# Designing a three-tyrosine-facing helix: a minibinder against a SiaC family protein

The target is a SiaC family regulatory phosphoprotein domain-containing protein from Salinivirgaceae.

Target sequence: MIFNEGDHHKPSIKFDKETGTLSVTGSSYPENAEKVYYPVLDWLSEFDFGQTPKMILHISLKYYNTATSKKLFEIIKKYNQAWKNGQKTEIRWEYMSDDEDMFESGRYYSELVEVPFHFIEIPD

Starting binder, 87 residues: SDDPNDTPEQKEIKRLIRMNFRLYYETEGILEKVTNERRQLRREARKNDTEELQKKIADKLKQEAVLKFILKVVDAIIMALREELAQ

In silico complex, binder last:
């Protein structure tokens, strides 16, 4: 399922049913963040997190702005609520090995929630 | 988005928002280029590190820091303009 195809300024947002993985990939500094993220947030509002053995949120962003950071937290909170309800969820936070800012951004989110974060370092 | 019912003030604020998004996109493009150049220098330094390569890497890191700061400032300007538009 494709929620956004992505371009220079907007992320690719896709769900792979086979792996149970929602992926947000690329860069995200859209002029209208609500328009980009509403479809996936609306879909998640009625999503059954228990339908597969594990539901994964995979974040792999090179850059994102403040409006995006708020939308990412909305998504992360849905995965966290499912975790607190006993569902198997996790966040995979991908970052380039030389991108301390991106690593610290993920660490910041991980300290605000109970859902487990797995940090994936990508060599440059 | 343009609305035919926008006041002259609202039209001007929307123009400024678009201008700042263009600046943001251009600055981010420069940052990506500089970052890629620095990564290439680091890969070369892994093969044969020199003081010259380390100096070039440090210069790129300084450029990246300045560009990241500019992006934060432009993002803050866009947020302030949107807040003004909502009033």
């Amino acid at each position: 399922m494709i929620f956004n195809e992505g371009d220079h300024h907007k992320p690719s947002i896709k769900f792979d049913k086979e792996t149970g993985t929602l992926s947000v990939t690329g860069s995200s500094y859209p002029e209208n963040a609500e328009k980009v993220y509403y479809p996936v947030l609306d879909w998640l509002s009625e999503f059954d997190f228990g339908q597969t053995p594990k539901m994964i949120l995979h974040i792999s962003l090179k850059y994102y702005n403040t409006a995006t950071s708020k939308k990412l937290f909305e998504i992360i909170k849905k995965y966290n609520q499912a975790w607190k309800n006993g569902q198997k969820t996790e966040i995979r936070w991908e970052y380039m090995s030389d991108d301390e800012d991106m690593f610290e951004s993920g660490r910041y989110y991980s300290e605000l929630v109970e859902v487990p974060f797995h940090f994936i370092e990508i060599p440059d | 988005s343009d609305d035919p019912n926008d006041t002259p003030e609202q039209k001007e604020i929307k123009r400024l928002i678009r201008m700042n998004f263009r600046l943001y996109y251009e600055t981010e493009g420069i940052l990506e280029k500089v970052t890629n150049e620095r990564r290439q220098l680091r890969r070369e330094a892994r093969k044969n590190d020199t003081e010259e390569l380390q100096k070039k890497i440090a210069d790129k890191l300084k450029q990246e820091a300045v560009l990241k700061f500019i992006l934060k400032v432009v993002d803050a300007i866009i947020m302030a303009l949107r807040e003004e538009l909502a009033q």

Every structure, contact and verdict on binding below is computed from modelled interfaces; none has been measured.

## 1. Y25H and D75G

The first step makes two mutations in the binder, Y25H on helix 1 and D75G on helix 2. Predicted affinity falls sharply, and the starting design remains the parent. In that parent, Tyr25 lies against His9 and Tyr29 of the target, while Asp75 hydrogen-bonds to the target's Thr66. With both changed, the model no longer settles on a reliable placement for the binder, so there are no new contacts to compare. Histidine is smaller than tyrosine, and glycine has no side chain with which to reach Thr66, so both changes plausibly cost something. The pair cannot show which one matters more.

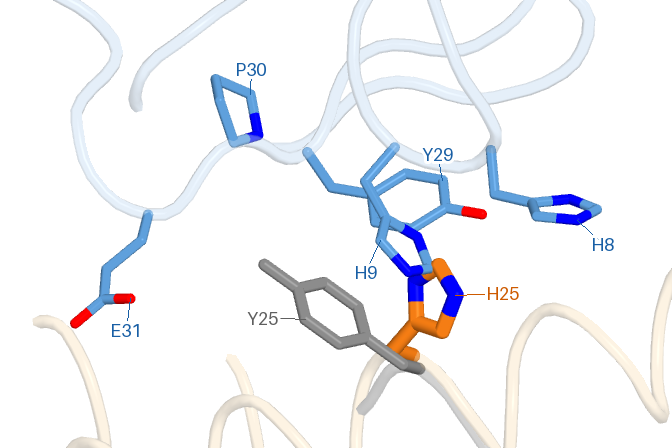
Close-up of Y25H, laid onto the earlier design's pose, with target residues His9, Tyr29, Pro30 and Glu31 among those drawn; the old side chain is gray, the new one orange and the target's residues blue. Each close-up shows one of several predicted models, with close polar atoms joined by dashes; the text follows the consensus of the predictions, so the two can differ.

## 2. E28K

Here a single mutation on helix 1, E28K, reverses the charge at position 28. It is predicted to be harmless, leaving binding about where it was, and the parent is unchanged. Glu28 hydrogen-bonds to the target's Tyr29 and also rests against it. Lys28 gives up the hydrogen bond but lies against both Tyr29 and Tyr63 of the target. A likely reading is that the extra contact made by lysine's long chain offsets the lost hydrogen bond.

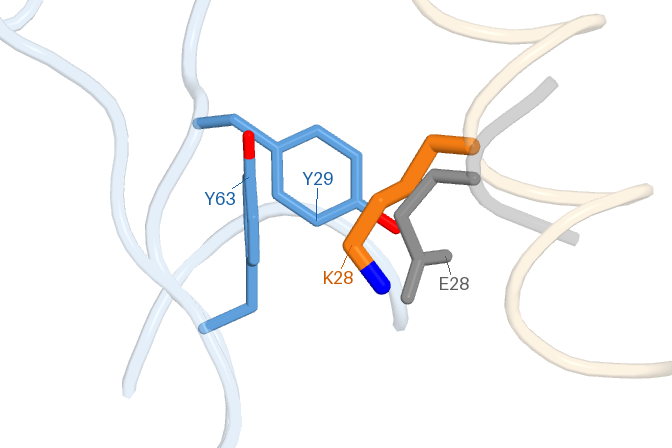
Close-up of E28K with target residues Tyr29 and Tyr63.

## 3. E28Y

The same position is now given an aromatic residue, E28Y, again starting from Glu28. Predicted binding is stronger, by a clear margin, and the mutation is carried forward: the design with Tyr28 becomes the parent. Glu28's hydrogen bond to the target's Tyr29 disappears, and Tyr28 instead packs against Tyr29 and Tyr63. Those are the same two partners that Lys28 finds, so the number of neighbors alone does not explain the difference. The probable advantage is tyrosine's broad aromatic ring, which suits a surface made of two other tyrosines better than a charged, flexible chain does.

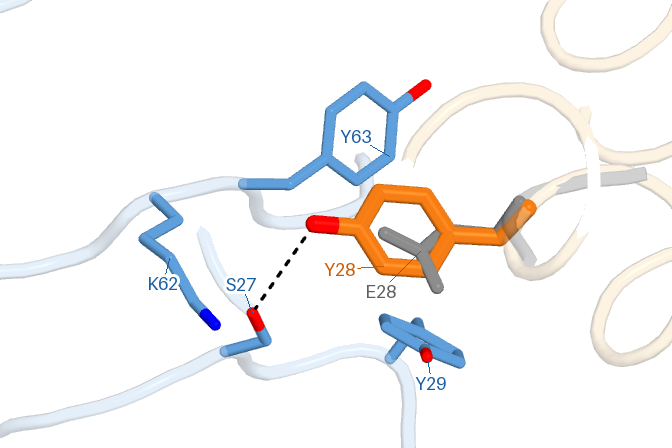
Close-up of E28Y with target residues Ser27, Tyr29, Lys62 and Tyr63.

## 4. R43I

This step replaces a charged residue of helix 1 with a greasy one, R43I. The mutation is predicted to weaken binding, and the parent keeps its arginine. Arg43 sits at the edge of the interface, making only marginal contact with the target's Asp124, and Ile43 makes no lasting contact at all. The loss is plain for so slight a contact. One plausible cause is that a positive charge near an acidic residue helps even without a close salt bridge, something isoleucine cannot offer.

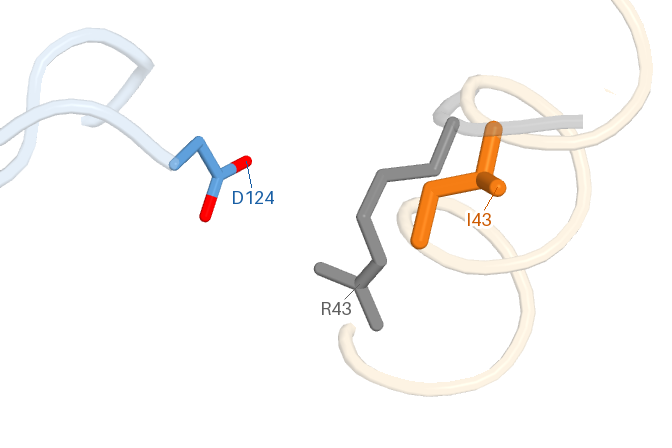
Close-up of R43I with target residue Asp124.

## 5. M19E and N48G

Two mutations are made together, M19E on helix 1 and N48G in the loop that follows it. Together they are expected to leave affinity essentially unchanged, and the parent stays as it is. Neither Met19 nor Asn48 has a stable contact with the target, and neither do Glu19 and Gly48. With no interaction lost or gained, the flat result is what the contacts would suggest. It says little about either mutation alone, since small opposing effects could cancel.

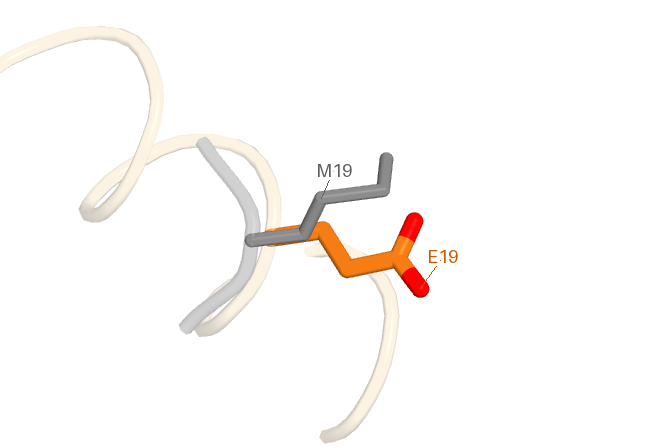
Close-up of M19E, where no target residue is close enough to be drawn.

## 6. Y28A and R39N

Both mutations in this step shorten side chains on helix 1: Y28A and R39N. Binding is predicted to be much weaker, and the parent retains Tyr28 and Arg39. Ala28 still touches the target's Tyr29 but no longer reaches Tyr63. At position 39, arginine packs on the target's Met96 and forms a salt bridge with Asp98, whereas Asn39 holds on to neither. The disturbance spreads, too: the binder's Tyr24 and Leu71 lose their contacts with Tyr63, and only Leu31 gains one. The simplest inference is that alanine is too small, and asparagine too short and uncharged, to replace what was there, though the shares of the two cannot be separated.

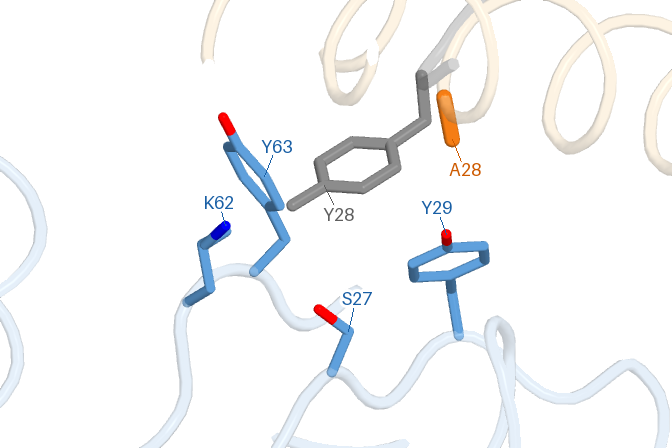
Close-up of Y28A with target residues Ser27, Tyr29, Lys62 and Tyr63.

## 7. F21Y

Tyrosine differs from phenylalanine by one hydroxyl group, and F21Y adds it on helix 1. Predicted affinity falls, and Phe21 stays in the parent. Phe21 packs on Pro30 and Glu31 of the target. Tyr21 keeps both of those contacts and adds hydrogen bonds to the backbone of the same two residues, so by contacts alone it looks like a gain. The contacts therefore don't explain the result. Perhaps the polar hydroxyl pays a cost in losing water that its new hydrogen bonds do not repay.

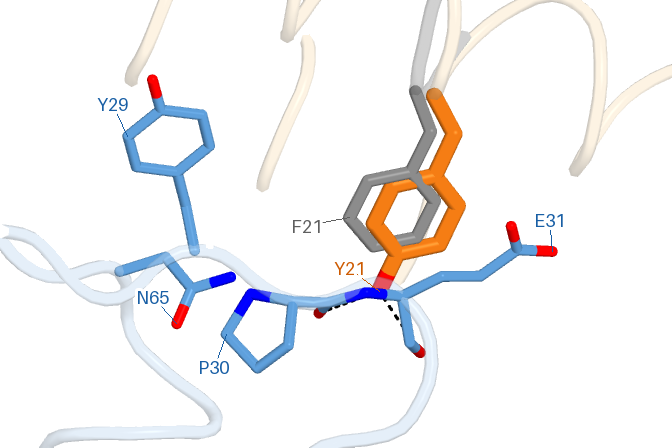
Close-up of F21Y with target residues Tyr29, Pro30, Glu31 and Asn65.

## 8. K68E and L71Q

Helix 2 receives two mutations, K68E and L71Q. The pair is predicted to be severely harmful, and the parent is kept. Lys68 forms a salt bridge with the target's Asp101, and Leu71 packs on Tyr63. In the double mutant the binder has no dependable modelled position. Glu68 would place a negative charge where the parent has a positive one facing an acid, which probably brings repulsion in place of attraction. Gln71 is also more polar than leucine beside an aromatic ring, so the blame may be shared.

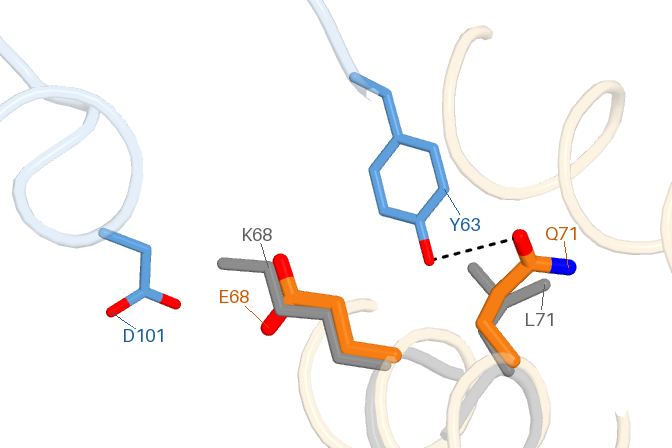
Close-up of L71Q and K68E with target residues Tyr63 and Asp101.

## 9. F21Y and R39Q

F21Y returns, this time together with R39Q, both on helix 1. Predicted binding is far weaker, and the parent does not change. Phe21 packs on the target's Pro30 and Glu31, while Arg39 packs on Met96 and pairs with Asp98; the model finds no trustworthy arrangement once both are altered. F21Y alone brings a smaller loss, so adding R39Q appears to deepen the damage. Glutamine is polar but uncharged, and so cannot restore the salt bridge to Asp98.

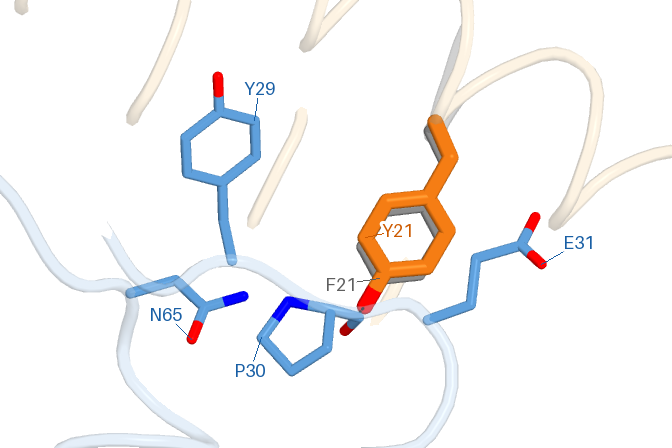
Close-up of F21Y with target residues Tyr29, Pro30, Glu31 and Asn65.

## 10. Y25L and R39Q

The partner of R39Q is now Y25L, which swaps an aromatic residue for an aliphatic one. The combination is expected to reduce affinity greatly, and the parent carries on with Tyr25 and Arg39. Tyr25 lies against His9 and Tyr29 of the target, and Arg39 against Met96 with its salt bridge to Asp98. No convincing pose survives the double change. Leucine remains hydrophobic but lacks the ring that faces His9 and Tyr29, which may matter here; the loss of charge at position 39 is an equally good suspect.

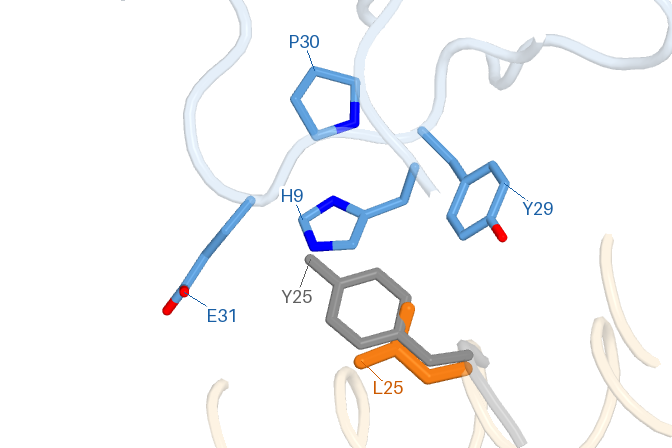
Close-up of Y25L with target residues His9, Tyr29, Pro30 and Glu31.

## 11. F21L and D75H

One mutation falls on each helix: F21L on helix 1 and D75H on helix 2. Predicted affinity drops steeply, and the parent stands. Phe21 packs on the target's Pro30 and Glu31. In this parent, Asp75 hydrogen-bonds to both the side chain and the backbone of Thr66. With the two replaced, the modelled complex loses its definition. Leucine has no aromatic ring, and histidine is bulkier than aspartate and lacks its negative charge, so either could disturb a close fit.

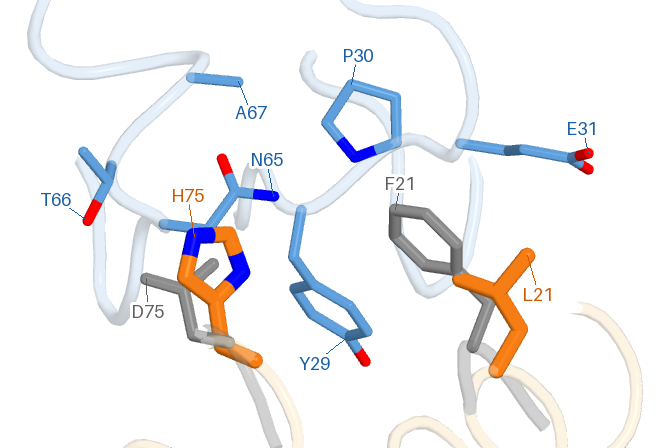
Close-up of D75H and F21L with target residues Pro30, Glu31 and Thr66 among those drawn.

## 12. K68Y

Position 68 on helix 2 is tested by itself with K68Y. The mutation is predicted to weaken binding, and Lys68 remains in the parent. The salt bridge between Lys68 and the target's Asp101 is gone, and Tyr68 packs on Tyr63 instead. That is a real exchange of one contact for another, but an unfavorable one in the prediction. The likely reason is that a neutral ring leaves the acidic Asp101 without a partner of opposite charge.

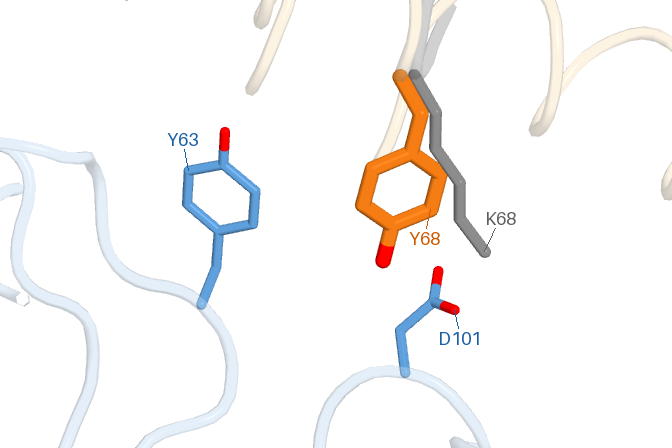
Close-up of K68Y with target residues Tyr63 and Asp101.

## 13. F21L and R39Q

This step joins two mutations already seen in other pairs, F21L and R39Q. Together they are predicted to be strongly harmful, and the parent is retained. What is at stake is Phe21's packing on the target's Pro30 and Glu31, along with Arg39's contact with Met96 and salt bridge to Asp98. Once again the model cannot place the binder with confidence. Losing an aromatic ring at one site and a positive charge at the other would plausibly loosen two parts of helix 1 at once.

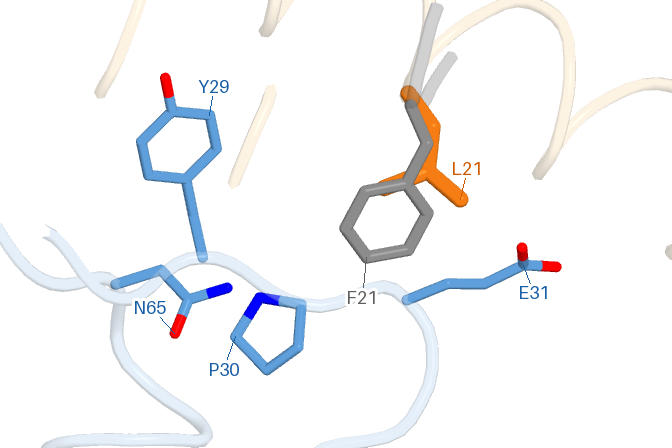
Close-up of F21L with target residues Tyr29, Pro30, Glu31 and Asn65.

## 14. F21H and R46E

Helix 1 is changed in two places, F21H and R46E. Predicted binding is weaker, and the parent keeps Phe21 and Arg46. His21 still touches the target's Glu31 but loses Pro30. Arg46 has only a marginal contact with Asp124, and Glu46 has none that lasts. Histidine is smaller and more polar than phenylalanine, and a glutamate near Asp124 probably meets like charge, so both may contribute to the loss.

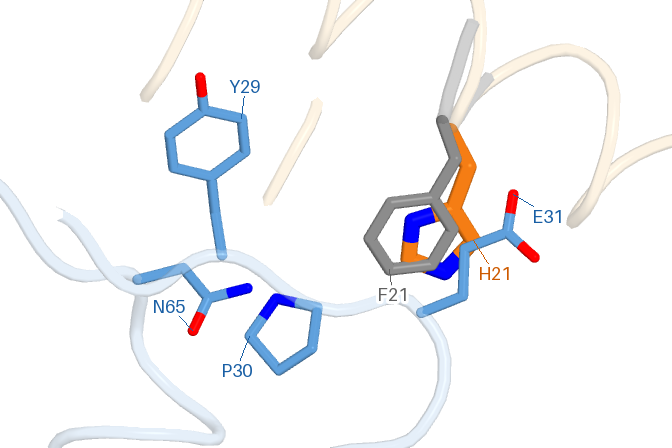
Close-up of F21H with target residues Tyr29, Pro30, Glu31 and Asn65.

## 15. R18D and D75N

The pair here is R18D on helix 1 and D75N on helix 2. Affinity is predicted to fall a long way, and the parent is unchanged. Arg18 sits at the margin, just within reach of the target's Glu31, while Asp75 hydrogen-bonds to Thr66 through both its side chain and its backbone. The double mutant has no reliable modelled pose. Asparagine is close to aspartate in size but uncharged, and Asp18 would set a negative charge near Glu31, so the cause could lie at either site.

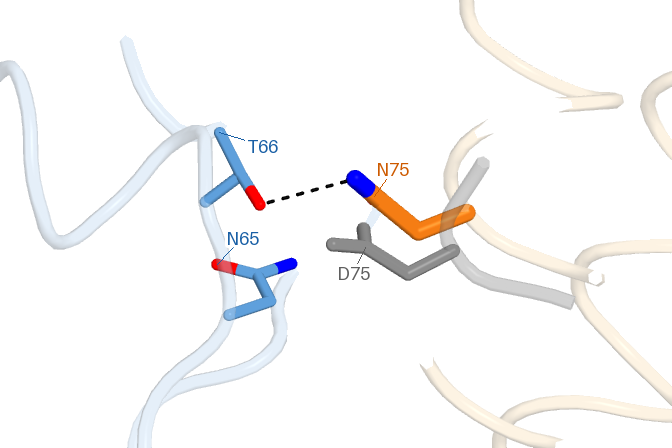
Close-up of D75N with target residues Asn65 and Thr66.

## 16. Y24M and I77K

The mutations in this step are Y24M on helix 1 and I77K on helix 2. Predicted binding is far stronger, and both are carried forward into a new parent. Tyr24 packs on the target's Tyr29 and Tyr63 and hydrogen-bonds to Tyr63. Met24 stays on Tyr29, drops Tyr63 and touches Asn65. The binder's Leu31 and Glu32 now pack on Tyr63, while Leu71 lets go of it. Methionine's slim, flexible chain may let its neighbors settle more favorably around Tyr63. Residue 77 makes no stable target contact before or after, but that does not rule out a role for I77K, and the pair leaves the credit undivided.

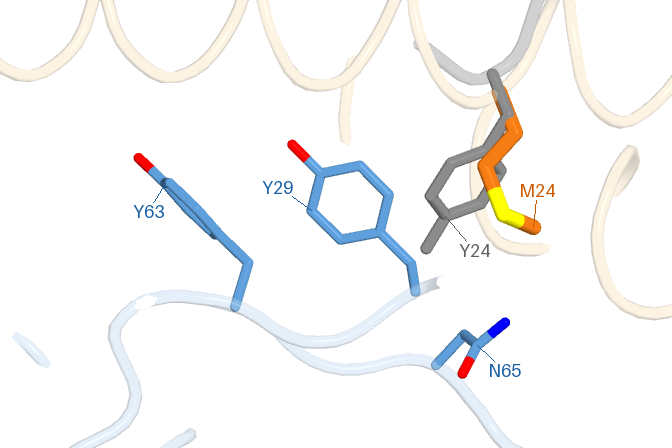
Close-up of Y24M with target residues Tyr29, Tyr63 and Asn65.

## The final design

The best design of the run is this last parent, which carries E28Y, Y24M and I77K. Its predicted binding is far stronger than that of the starting design, and its modelled interface is confident.

Final binder: SDDPNDTPEQKEIKRLIRMNFRLMYETYGILEKVTNERRQLRREARKNDTEELQKKIADKLKQEAVLKFILKVVDAKIMALREELAQ

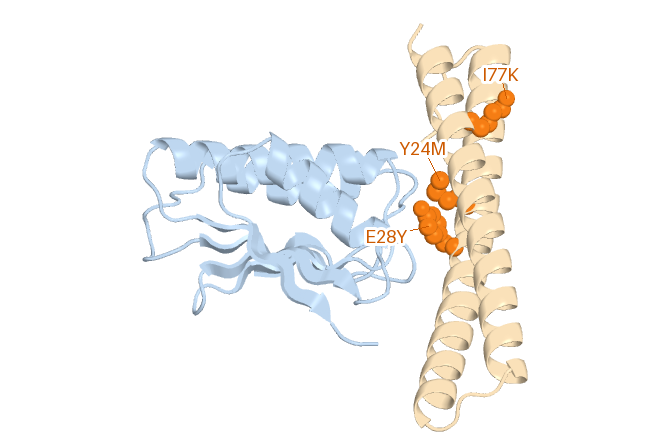
The whole final complex, target pale blue and binder pale orange, with the side chains that differ from the start shown as orange spheres.

## What this target wants from a binder

The predictions favor a helix 1 that lays hydrophobic and aromatic side chains over the target's Tyr29, Pro30 and Tyr63. Position 28 gives the clearest lesson: tyrosine is favored over glutamate and lysine, which rank about equal, and alanine appears in a pair that fares badly. Position 21 favors phenylalanine. Tyrosine alone is worse there, and leucine and histidine occur only in losing pairs. Tyr25 also looks worth keeping, although histidine and leucine were each tested alongside a second mutation. Methionine at position 24 belongs to the most favorable pair, but its own share is unknown.

Around this patch, the target's acidic residues call for positive charge. Lys68 faces Asp101, and its replacement by tyrosine alone is unfavorable. Arg39 faces Asp98, and every pair that removes its charge does very poorly. Arg43, near Asp124, is also better kept than exchanged for isoleucine. On helix 2, Asp75 reaches Thr66, and glycine, histidine and asparagine all appear in strongly unfavorable pairs, so aspartate is the cautious choice.

What the predictions warn against is shrinking the aromatic contacts, removing positive charge opposite the target's acids, and trusting a count of contacts too far: F21Y gains hydrogen bonds and still loses ground.